The target presents the edge of a β-sheet, and a binder here faces two demands at once. The strand's exposed backbone needs hydrogen-bonding partners. The side chains around it are mixed: greasy and aromatic in the middle, with a lysine close by and a cluster of acids to one side. A binder loop has to pair with the strand, cover its hydrophobic patch and leave no charge badly matched.

The target is the Stress-response A/B barrel domain-containing protein, from Bacteria, and the binder is a nanobody. Residues are numbered sequentially along each chain, not by an antibody scheme.

Target sequence: MFIHNVFFWLKEKDNEEAKQALLAGLKTLEGIESIQTVYIGTAAATRRPVIDATYDFAEILIFEDEAAHDIYQVHELHKKFVETCSHLWEKVLIYDVEA
Starting binder sequence: QVQLVESGGGLVQAGDSLRLSCAASGRTSGLATMAWFRQAPGKEREFVAAISLIVGSTYYADSVRGRFTISKDNAKNTVNLRMNSLKSEDTAIYYCAATNIWEAGKVPPEDEWTYWGQGTQVTVSS

The predicted pose of the binder on its target:
């Protein structure tokens, strides 16, 4: 199982239109059939010194294996998402997990 | 596990051009940014150039802007540094580095670069 975790920081954190645009873009990725499970969310309310709650959106994609992830990475929906939404974020952080 | 291997270093004359390549292998899907750093003898390692693997944007140190060009080949997981108009001050070991962080308009701090190559020597004689 390959888990692709992506955390996004918006350029304009108080811009509701930007939030909705990124969320809508992230939801378009659900159409990529090689993805087993999709979770899209925001930072939970938990606060401790070791918790980084500074991101605006998290996207968690579960794949059967890395080959299924590679299909996602070159998919036209993924390319369109980057093309249309990358201007919205100022920072991205990726954690890939193998389970 | 990401492995970075630099190639293309060598001895050249001032004013010459040289092309460095960095090949990334292993679990490269989590990489967001790749960069070149360099270290001259007795000096601190310094940033040279970076490229986003996500959006393709580039960033250069002031000392190399206009002379060096960073580019990527996503199909081969390779990042290249074309170095033109080389000076003796460019003499250094050049290191490829990679991180899972991309930030608009700035380079991640040096301690956020997770993967480093072994380096390739560039020597520019006057």
């Amino acid at each position: 199982m390959f888990i692709h975790n992506v955390f996004f920081w918006l350029k304009e954190k108080d811009n509701e239109e930007a939030k909705q645009a990124l969320l809508a873009g992230l939801k378009t990725l659900e159409g990529i059939e090689s993805i087993q499970t999709v979770y899209i969310g925001t930072a939970a309310a938990t606060r401790r010194p070791v918790i980084d709650a500074t991101y605006d959106f998290a996207e968690i994609l579960i794949f059967e294996d890395e080959a299924a992830h590679d299909i996602y990475q070159v998919h036209e929906l993924h390319k369109k998402f980057v093309e249309t939404c990358s201007h919205l974020w100022e920072k991205v952080l990726i954690y890939d997990v193998e389970a | 596990q990401v492995q970075l291997v630099e190639s293309g270093g060598g001895l050249v004359q001032a004013g010459d051009s040289l092309r460095l390549s960095c090949a990334a292998s292993g679990r490269t899907s989590g990489l967001a940014t790749m960069a070149w750093f360099r270290q001259a003898p007795g000096k601190e390692r310094e940033f040279v150039a970076a490229i986003s693997l996500i959006v393709g944007s580039t960033y250069y140190a002031d000392s190399v802007r206009g002379r060096f060009t960073i580019s990527k080949d996503n199909a081969k997981n390779t990042v290249n540094l074309r170095m033109n108009s080389l000076k003796s001050e460019d003499t250094a070991i050049y290191y490829c580095a990679a991180t899972n962080i991309w930030e608009a308009g700035k380079v991640p701090p040096e301690d956020e670069w997770t993967y480093w190559g072994q380096g390739t020597q560039v020597t520019v004689s006057s």

No laboratory measurement stands behind what follows: the structures are computed, and each effect is called from a structure prediction model's own scoring of the interface.

In the starting model, binder CDR3 lies along target strand residues Glu90 to Ile94. Binder Asn100, Trp102 and Ala104 pair backbone to backbone with target Ile94, Val92 and Glu90, and the Asn100 side chain also hydrogen-bonds to the Ile94 backbone. Binder Ile101 covers target Lys91 and Leu93, Trp102 lies against Trp89, and Glu103 forms a salt bridge with Lys91. From CDR2, Ile54 touches target Val92. In CDR1, Arg27 forms a salt bridge with target Glu98, while Ser29 and the Gly30 backbone hydrogen-bond to Asp96. This design is the first incumbent.

## Mutant 1: I54M and I101V

Binding to the target is what is examined for the I54M and I101V variant, and the predicted result is near parity with the incumbent, which stays in place. In CDR2, Ile54 touches target Val92, whereas Met54 reaches Val82 and Trp89 instead. In CDR3, Val101 keeps the contacts of Ile101 with Lys91 and Leu93. Binder Trp102 and Ala104 lose their side-chain contacts with Trp89 and Glu90. All these side chains are hydrophobic, which may be why so little changes overall, though the pair does not show what either change does alone.

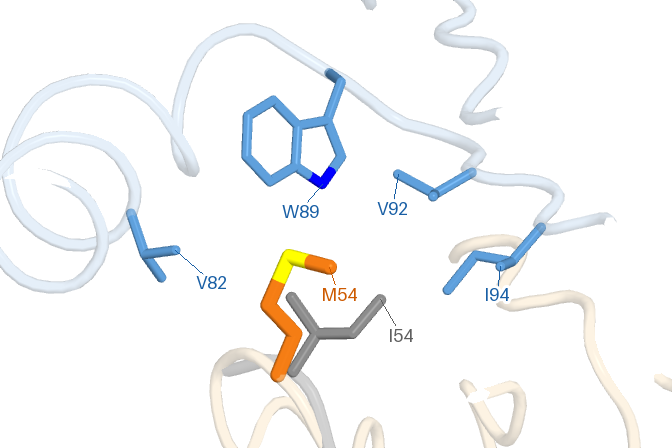
Binder I54M, with the old side chain in gray, the new one in orange and target residues Val82, Trp89, Val92 and Ile94 in blue. Only one of the repeated predictions is pictured each time, with dashes for its possible hydrogen bonds; a bond that most other predictions lack is treated as absent in the text.

## Mutant 2: I54L

Carrying I54L, the binder forms an interaction with the target that is predicted to be stronger than that of the incumbent, and it becomes the new incumbent. Leu54 in CDR2 meets the same target residue as Ile54 did, Val92. Binder Trp102 now touches Val92 as well, while Glu103 loses its salt bridge with target Lys91. Leucine and isoleucine are equally greasy and differ only in branching, so a better fit of shape against Val92 is a plausible reason, but not a demonstrated one.

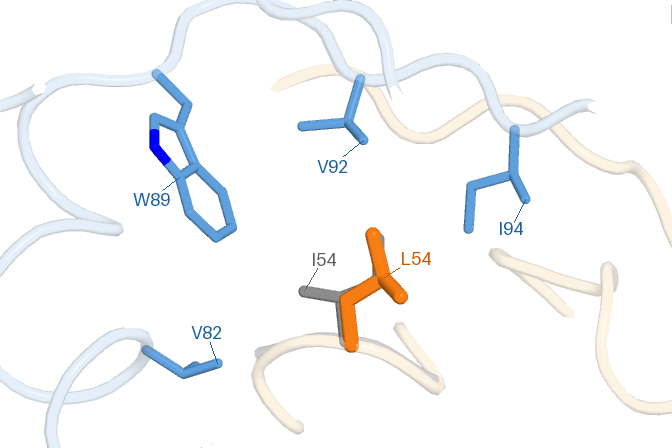
Binder I54L beside target residues Val82, Trp89, Val92 and Ile94.

## Mutant 3: S29R

What S29R does to binding is weaken it, according to the prediction, and the incumbent is kept. Ser29 in CDR1 hydrogen-bonds to target Asp96. Arg29 gives that up, lies against Phe2, Glu66 and His69, and forms salt bridges with Glu66 and Asp70. A positive charge among acids looks favorable on paper, so the listed contacts do not explain the loss.

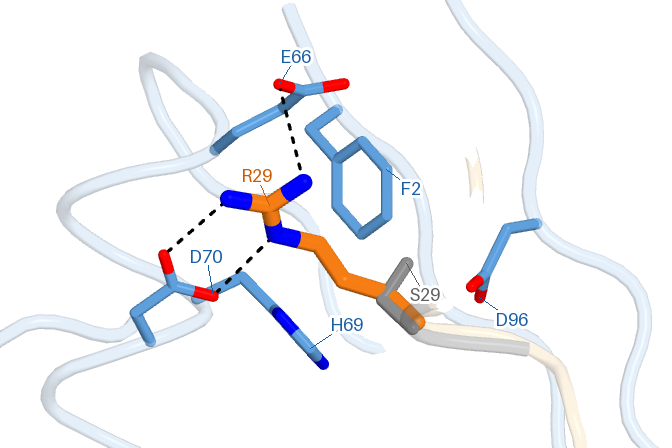
Binder S29R with target residues Phe2, Glu66, His69, Asp70 and Asp96.

## Mutant 4: N100T and A104S

Entry for the N100T and A104S variant of this binder. Predicted verdict: severely impaired binder, and the incumbent stands. Asn100 and Ala104 sit towards opposite ends of the CDR3 stretch that pairs with the strand, at target Ile94 and Glu90. With both replaced, the model no longer places either residue with confidence. Threonine lacks the side-chain amide of asparagine, which may cost the hydrogen bond to the Ile94 backbone, but the two changes are not separated here.

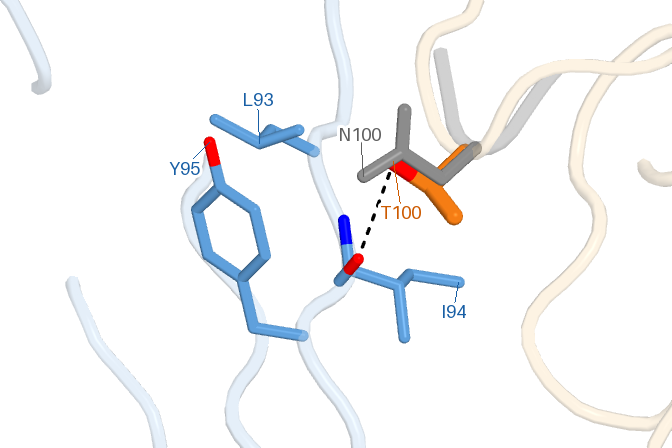
Binder N100T near target residues Leu93, Ile94 and Tyr95.

## Mutant 5: I101F

Binding to the target is what is examined for the I101F variant, and the predicted result is a large loss relative to the incumbent, which remains. Ile101, in the middle of CDR3, covers target Lys91 and Leu93. Phe101 is not placed reliably in the model, so no replacement contacts can be read. The aromatic ring is probably too bulky for a spot that isoleucine fills.

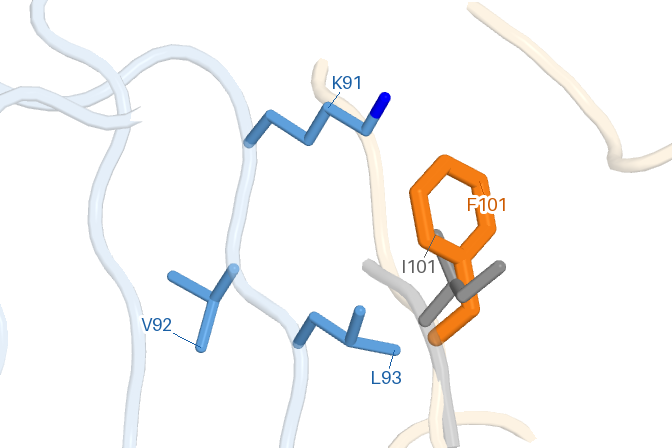
Binder I101F near target residues Lys91, Val92 and Leu93.

## Mutant 6: R27E and I101L

Carrying R27E and I101L, the binder forms an interaction with the target that is predicted to be far weaker than that of the incumbent, which is retained. Leu101 in CDR3 keeps both contacts of Ile101, with target Lys91 and Leu93. In CDR1, Arg27 forms a salt bridge with target Glu98, and Glu27 instead sets a negative charge close to that acid. Repulsion between the two is a likely contributor, although the paired changes leave the share of each unsettled.

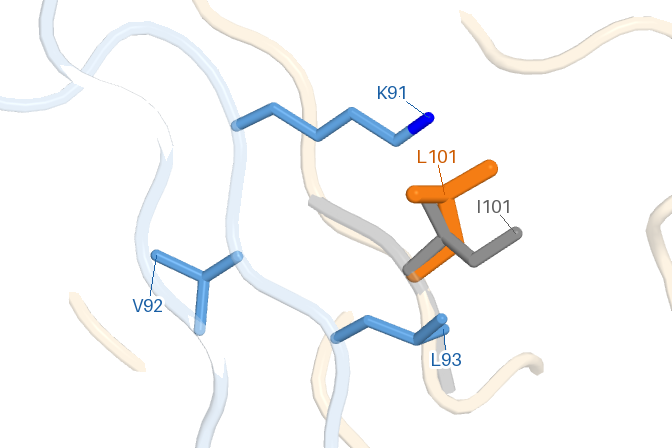
Binder I101L with target residues Lys91, Val92 and Leu93.

## Mutant 7: W102M

What W102M does to binding is weaken it greatly, by the model's estimate, and the incumbent is unchanged. Trp102 in CDR3 lies against target Trp89 and Val92 while its backbone pairs with Val92. Met102 keeps the backbone pairing but loses both side-chain contacts, and neighboring Leu54 loses its touch on Val92 too. Methionine is greasy but not aromatic, which may make it a poor partner for Trp89.

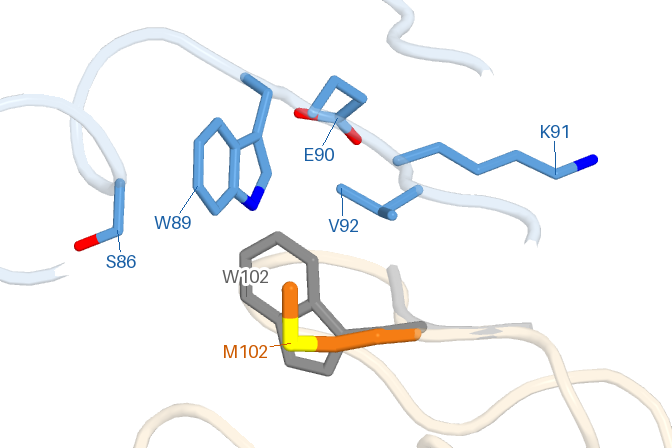
Binder W102M with target residues Ser86, Trp89, Glu90, Lys91 and Val92.

## Mutant 8: N100H

Entry for the N100H variant of this binder. Predicted verdict: severely impaired binder, so the incumbent carries on. Asn100 in CDR3 holds target Ile94 through its backbone and its side chain together. His100 has no dependable position in the model. Histidine is polar, but it is larger than asparagine and has no amide, so polarity alone is probably not enough here.

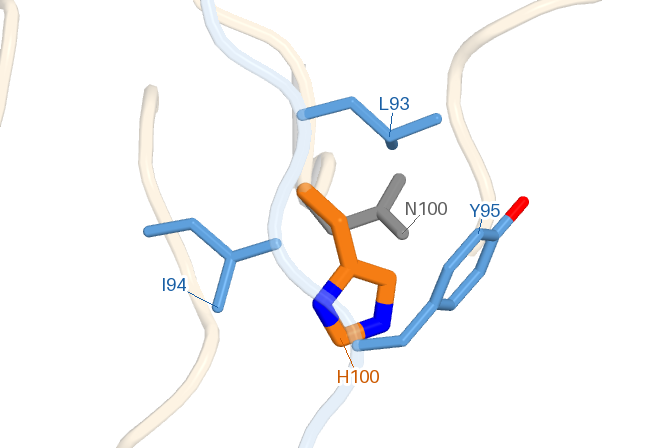
Binder N100H near target residues Leu93, Ile94 and Tyr95.

## Mutant 9: S29I

Binding to the target is what is examined for the S29I variant, and the result is a large predicted loss relative to the incumbent, which is kept. Ser29 in CDR1 hydrogen-bonds to target Asp96, whereas Ile29 is left without a trustworthy placement. The isoleucine side chain can neither hydrogen-bond nor carry charge, a likely handicap beside acidic target residues.

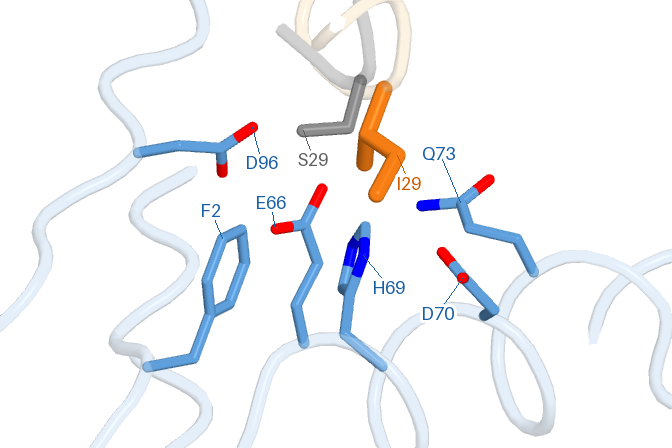
Binder S29I near target residues Phe2, Glu66, His69, Asp70, Gln73 and Asp96.

## Mutant 10: G30E

Carrying G30E, the binder forms an interaction with the target that is predicted to be much weaker than that of the incumbent, which holds its place. Gly30 in CDR1 gives a backbone hydrogen bond to target Asp96. Glu30 keeps that bond, but its side chain now lies against the same aspartate, and binder Trp102 loses its contact with Val92. Two negative charges side by side probably repel.

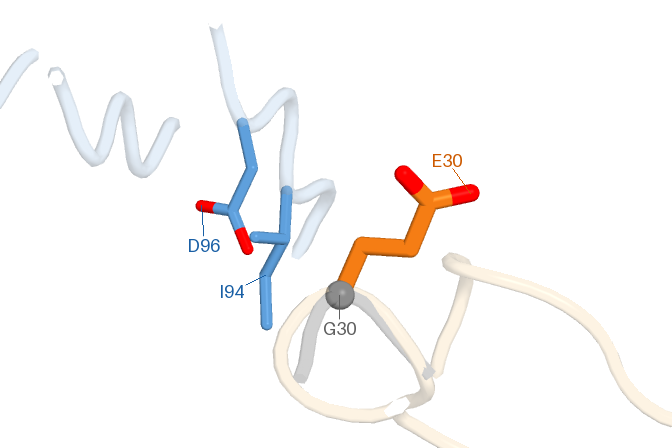
Binder G30E beside target residues Ile94 and Asp96.

## Mutant 11: N100Y

What N100Y does to binding is weaken it severely, in the model's view, and the incumbent is not replaced. Asn100 in CDR3 makes backbone and side-chain hydrogen bonds to target Ile94, and Tyr100 is not modelled there with any certainty. Tyrosine can hydrogen-bond through its hydroxyl, but its large ring probably does not suit the space that asparagine occupies.

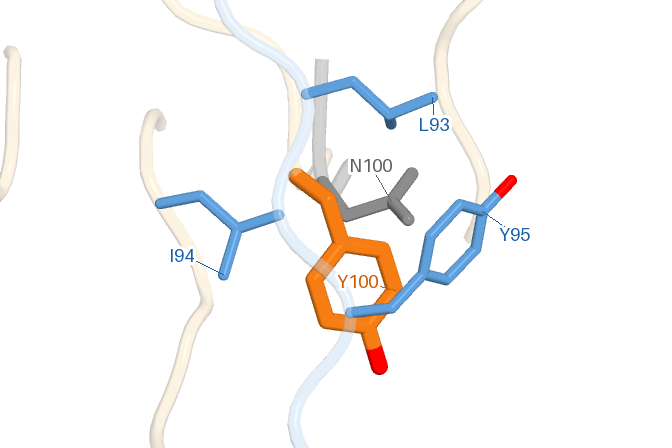
Binder N100Y near target residues Leu93, Ile94 and Tyr95.

## Mutant 12: W102Y

Entry for the W102Y variant of this binder. Predicted verdict: improved binder, and it takes over as the incumbent, with Leu54 still in place. Tyr102 in CDR3 repeats every listed contact of Trp102: it lies against target Trp89 and Val92 and pairs with the Val92 backbone. The contacts therefore do not account for the gain. Tyrosine is smaller than tryptophan yet still aromatic, and an easier fit is one possibility.

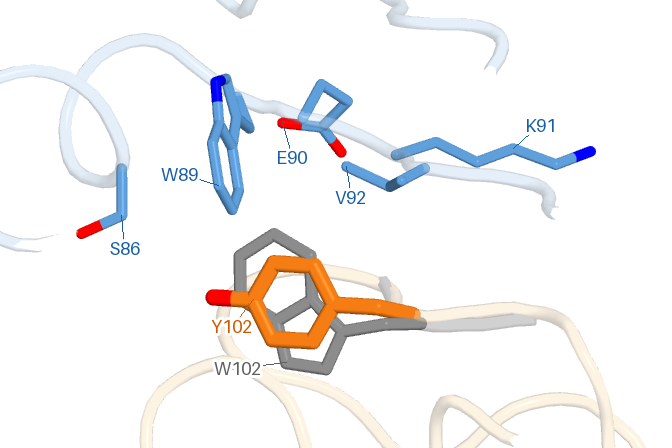
Binder W102Y with target residues Ser86, Trp89, Glu90, Lys91 and Val92.

## Mutant 13: Y102H

Binding to the target is what is examined for the Y102H variant, and the predicted result is a loss relative to the incumbent, which stays. His102 in CDR3 keeps the backbone pairing with target Val92 and the contact with its side chain, but no longer touches Trp89 as Tyr102 does. Histidine has a smaller, more polar ring, which may cover this greasy patch less well.

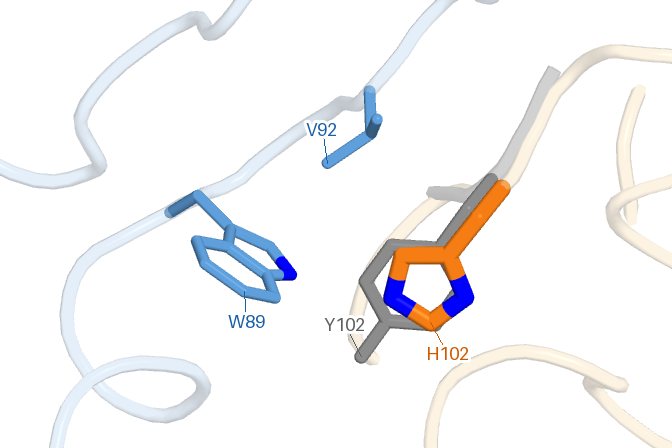
Binder Y102H with target residues Trp89 and Val92.

## Mutant 14: S29R and E103Y

Carrying S29R and E103Y, the binder forms an interaction with the target that is predicted to be stronger than that of the incumbent, and it becomes the new incumbent. In CDR1, Arg29 exchanges the Ser29 hydrogen bond to target Asp96 for salt bridges with Glu66 and Asp70, plus contacts with Phe2, Glu66 and His69. In CDR3, Tyr103 lies against Lys91, as Glu103 did. S29R alone is predicted to weaken an earlier incumbent that still had Trp102, so the gain may depend on E103Y, on Tyr102 or on the combination.

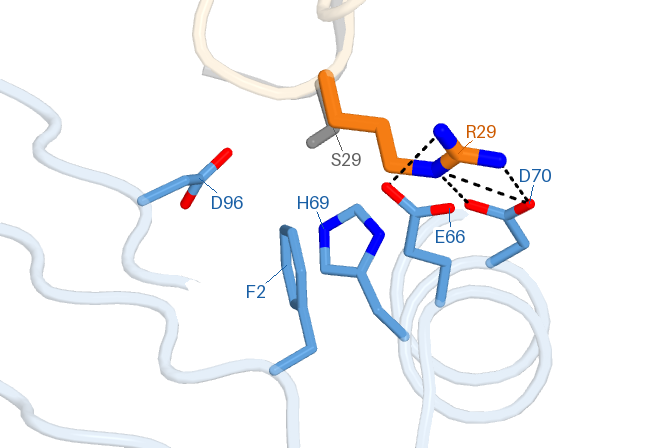
Binder S29R with target residues Phe2, Glu66, His69, Asp70 and Asp96.

## Mutant 15: I101K

What I101K does to binding is weaken it drastically, as predicted, and the incumbent remains. Ile101 in CDR3 covers target Lys91 and Leu93, while the model gives Lys101 no settled position. A second positive charge near Lys91 is likely to be unwelcome, and lysine is a poor match for Leu93.

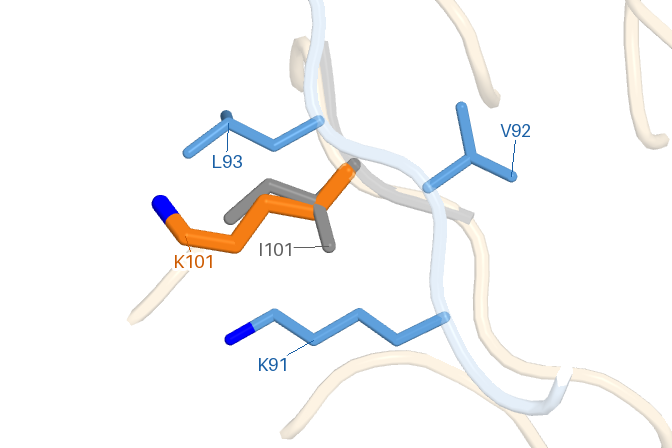
Binder I101K near target residues Lys91, Val92 and Leu93.

## Mutant 16: N100F

Entry for the N100F variant of this binder. Predicted verdict: severely impaired binder, and the incumbent is kept. Asn100 in CDR3 bonds to target Ile94 through backbone and side chain, and Phe100 cannot be located with confidence. Phenylalanine has no polar group to replace the side-chain hydrogen bond, and it is also much bulkier.

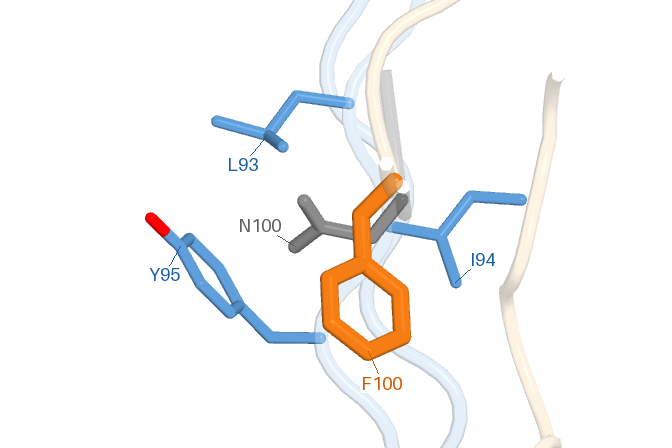
Binder N100F near target residues Leu93, Ile94 and Tyr95.

## The best design

The best design overall is the S29R and E103Y mutant, which also carries I54L and W102Y. It is predicted to bind far better than the starting design, and its modelled interface is confident.

Final binder sequence: QVQLVESGGGLVQAGDSLRLSCAASGRTRGLATMAWFRQAPGKEREFVAAISLLVGSTYYADSVRGRFTISKDNAKNTVNLRMNSLKSEDTAIYYCAATNIYYAGKVPPEDEWTYWGQGTQVTVSS

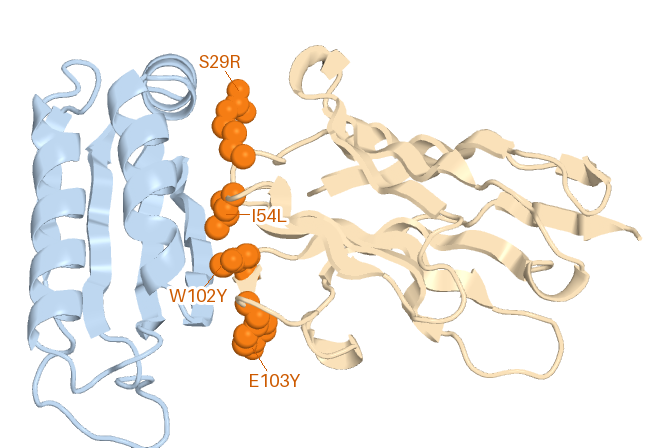
The whole final complex, with the target in pale blue, the binder in pale orange and the side chains that differ from the start as orange spheres.

## What this target wants from a binder

The predictions favor a CDR3 that pairs with the target strand from Glu90 to Ile94 and keeps Asn100. All four replacements there, threonine, histidine, tyrosine and phenylalanine, are predicted to be far worse, although threonine came with A104S. Position 101 favors a mid-sized aliphatic side chain over Lys91 and Leu93. Phenylalanine and lysine are best avoided, valine appears tolerable, and leucine is untested without R27E.

Position 102 favors an aromatic residue against Trp89 and Val92, with tyrosine ahead of tryptophan, and histidine and methionine both losing ground. Position 54 favors leucine facing Val92. At position 103, tyrosine over Lys91 is promising but was seen only together with S29R.

Around the target's acids, the predictions disfavor added negative charge: G30E is costly, and R27E is suspect, though it was paired with I101L. At position 29, isoleucine does badly, serine is serviceable, and arginine appears to depend on what accompanies it.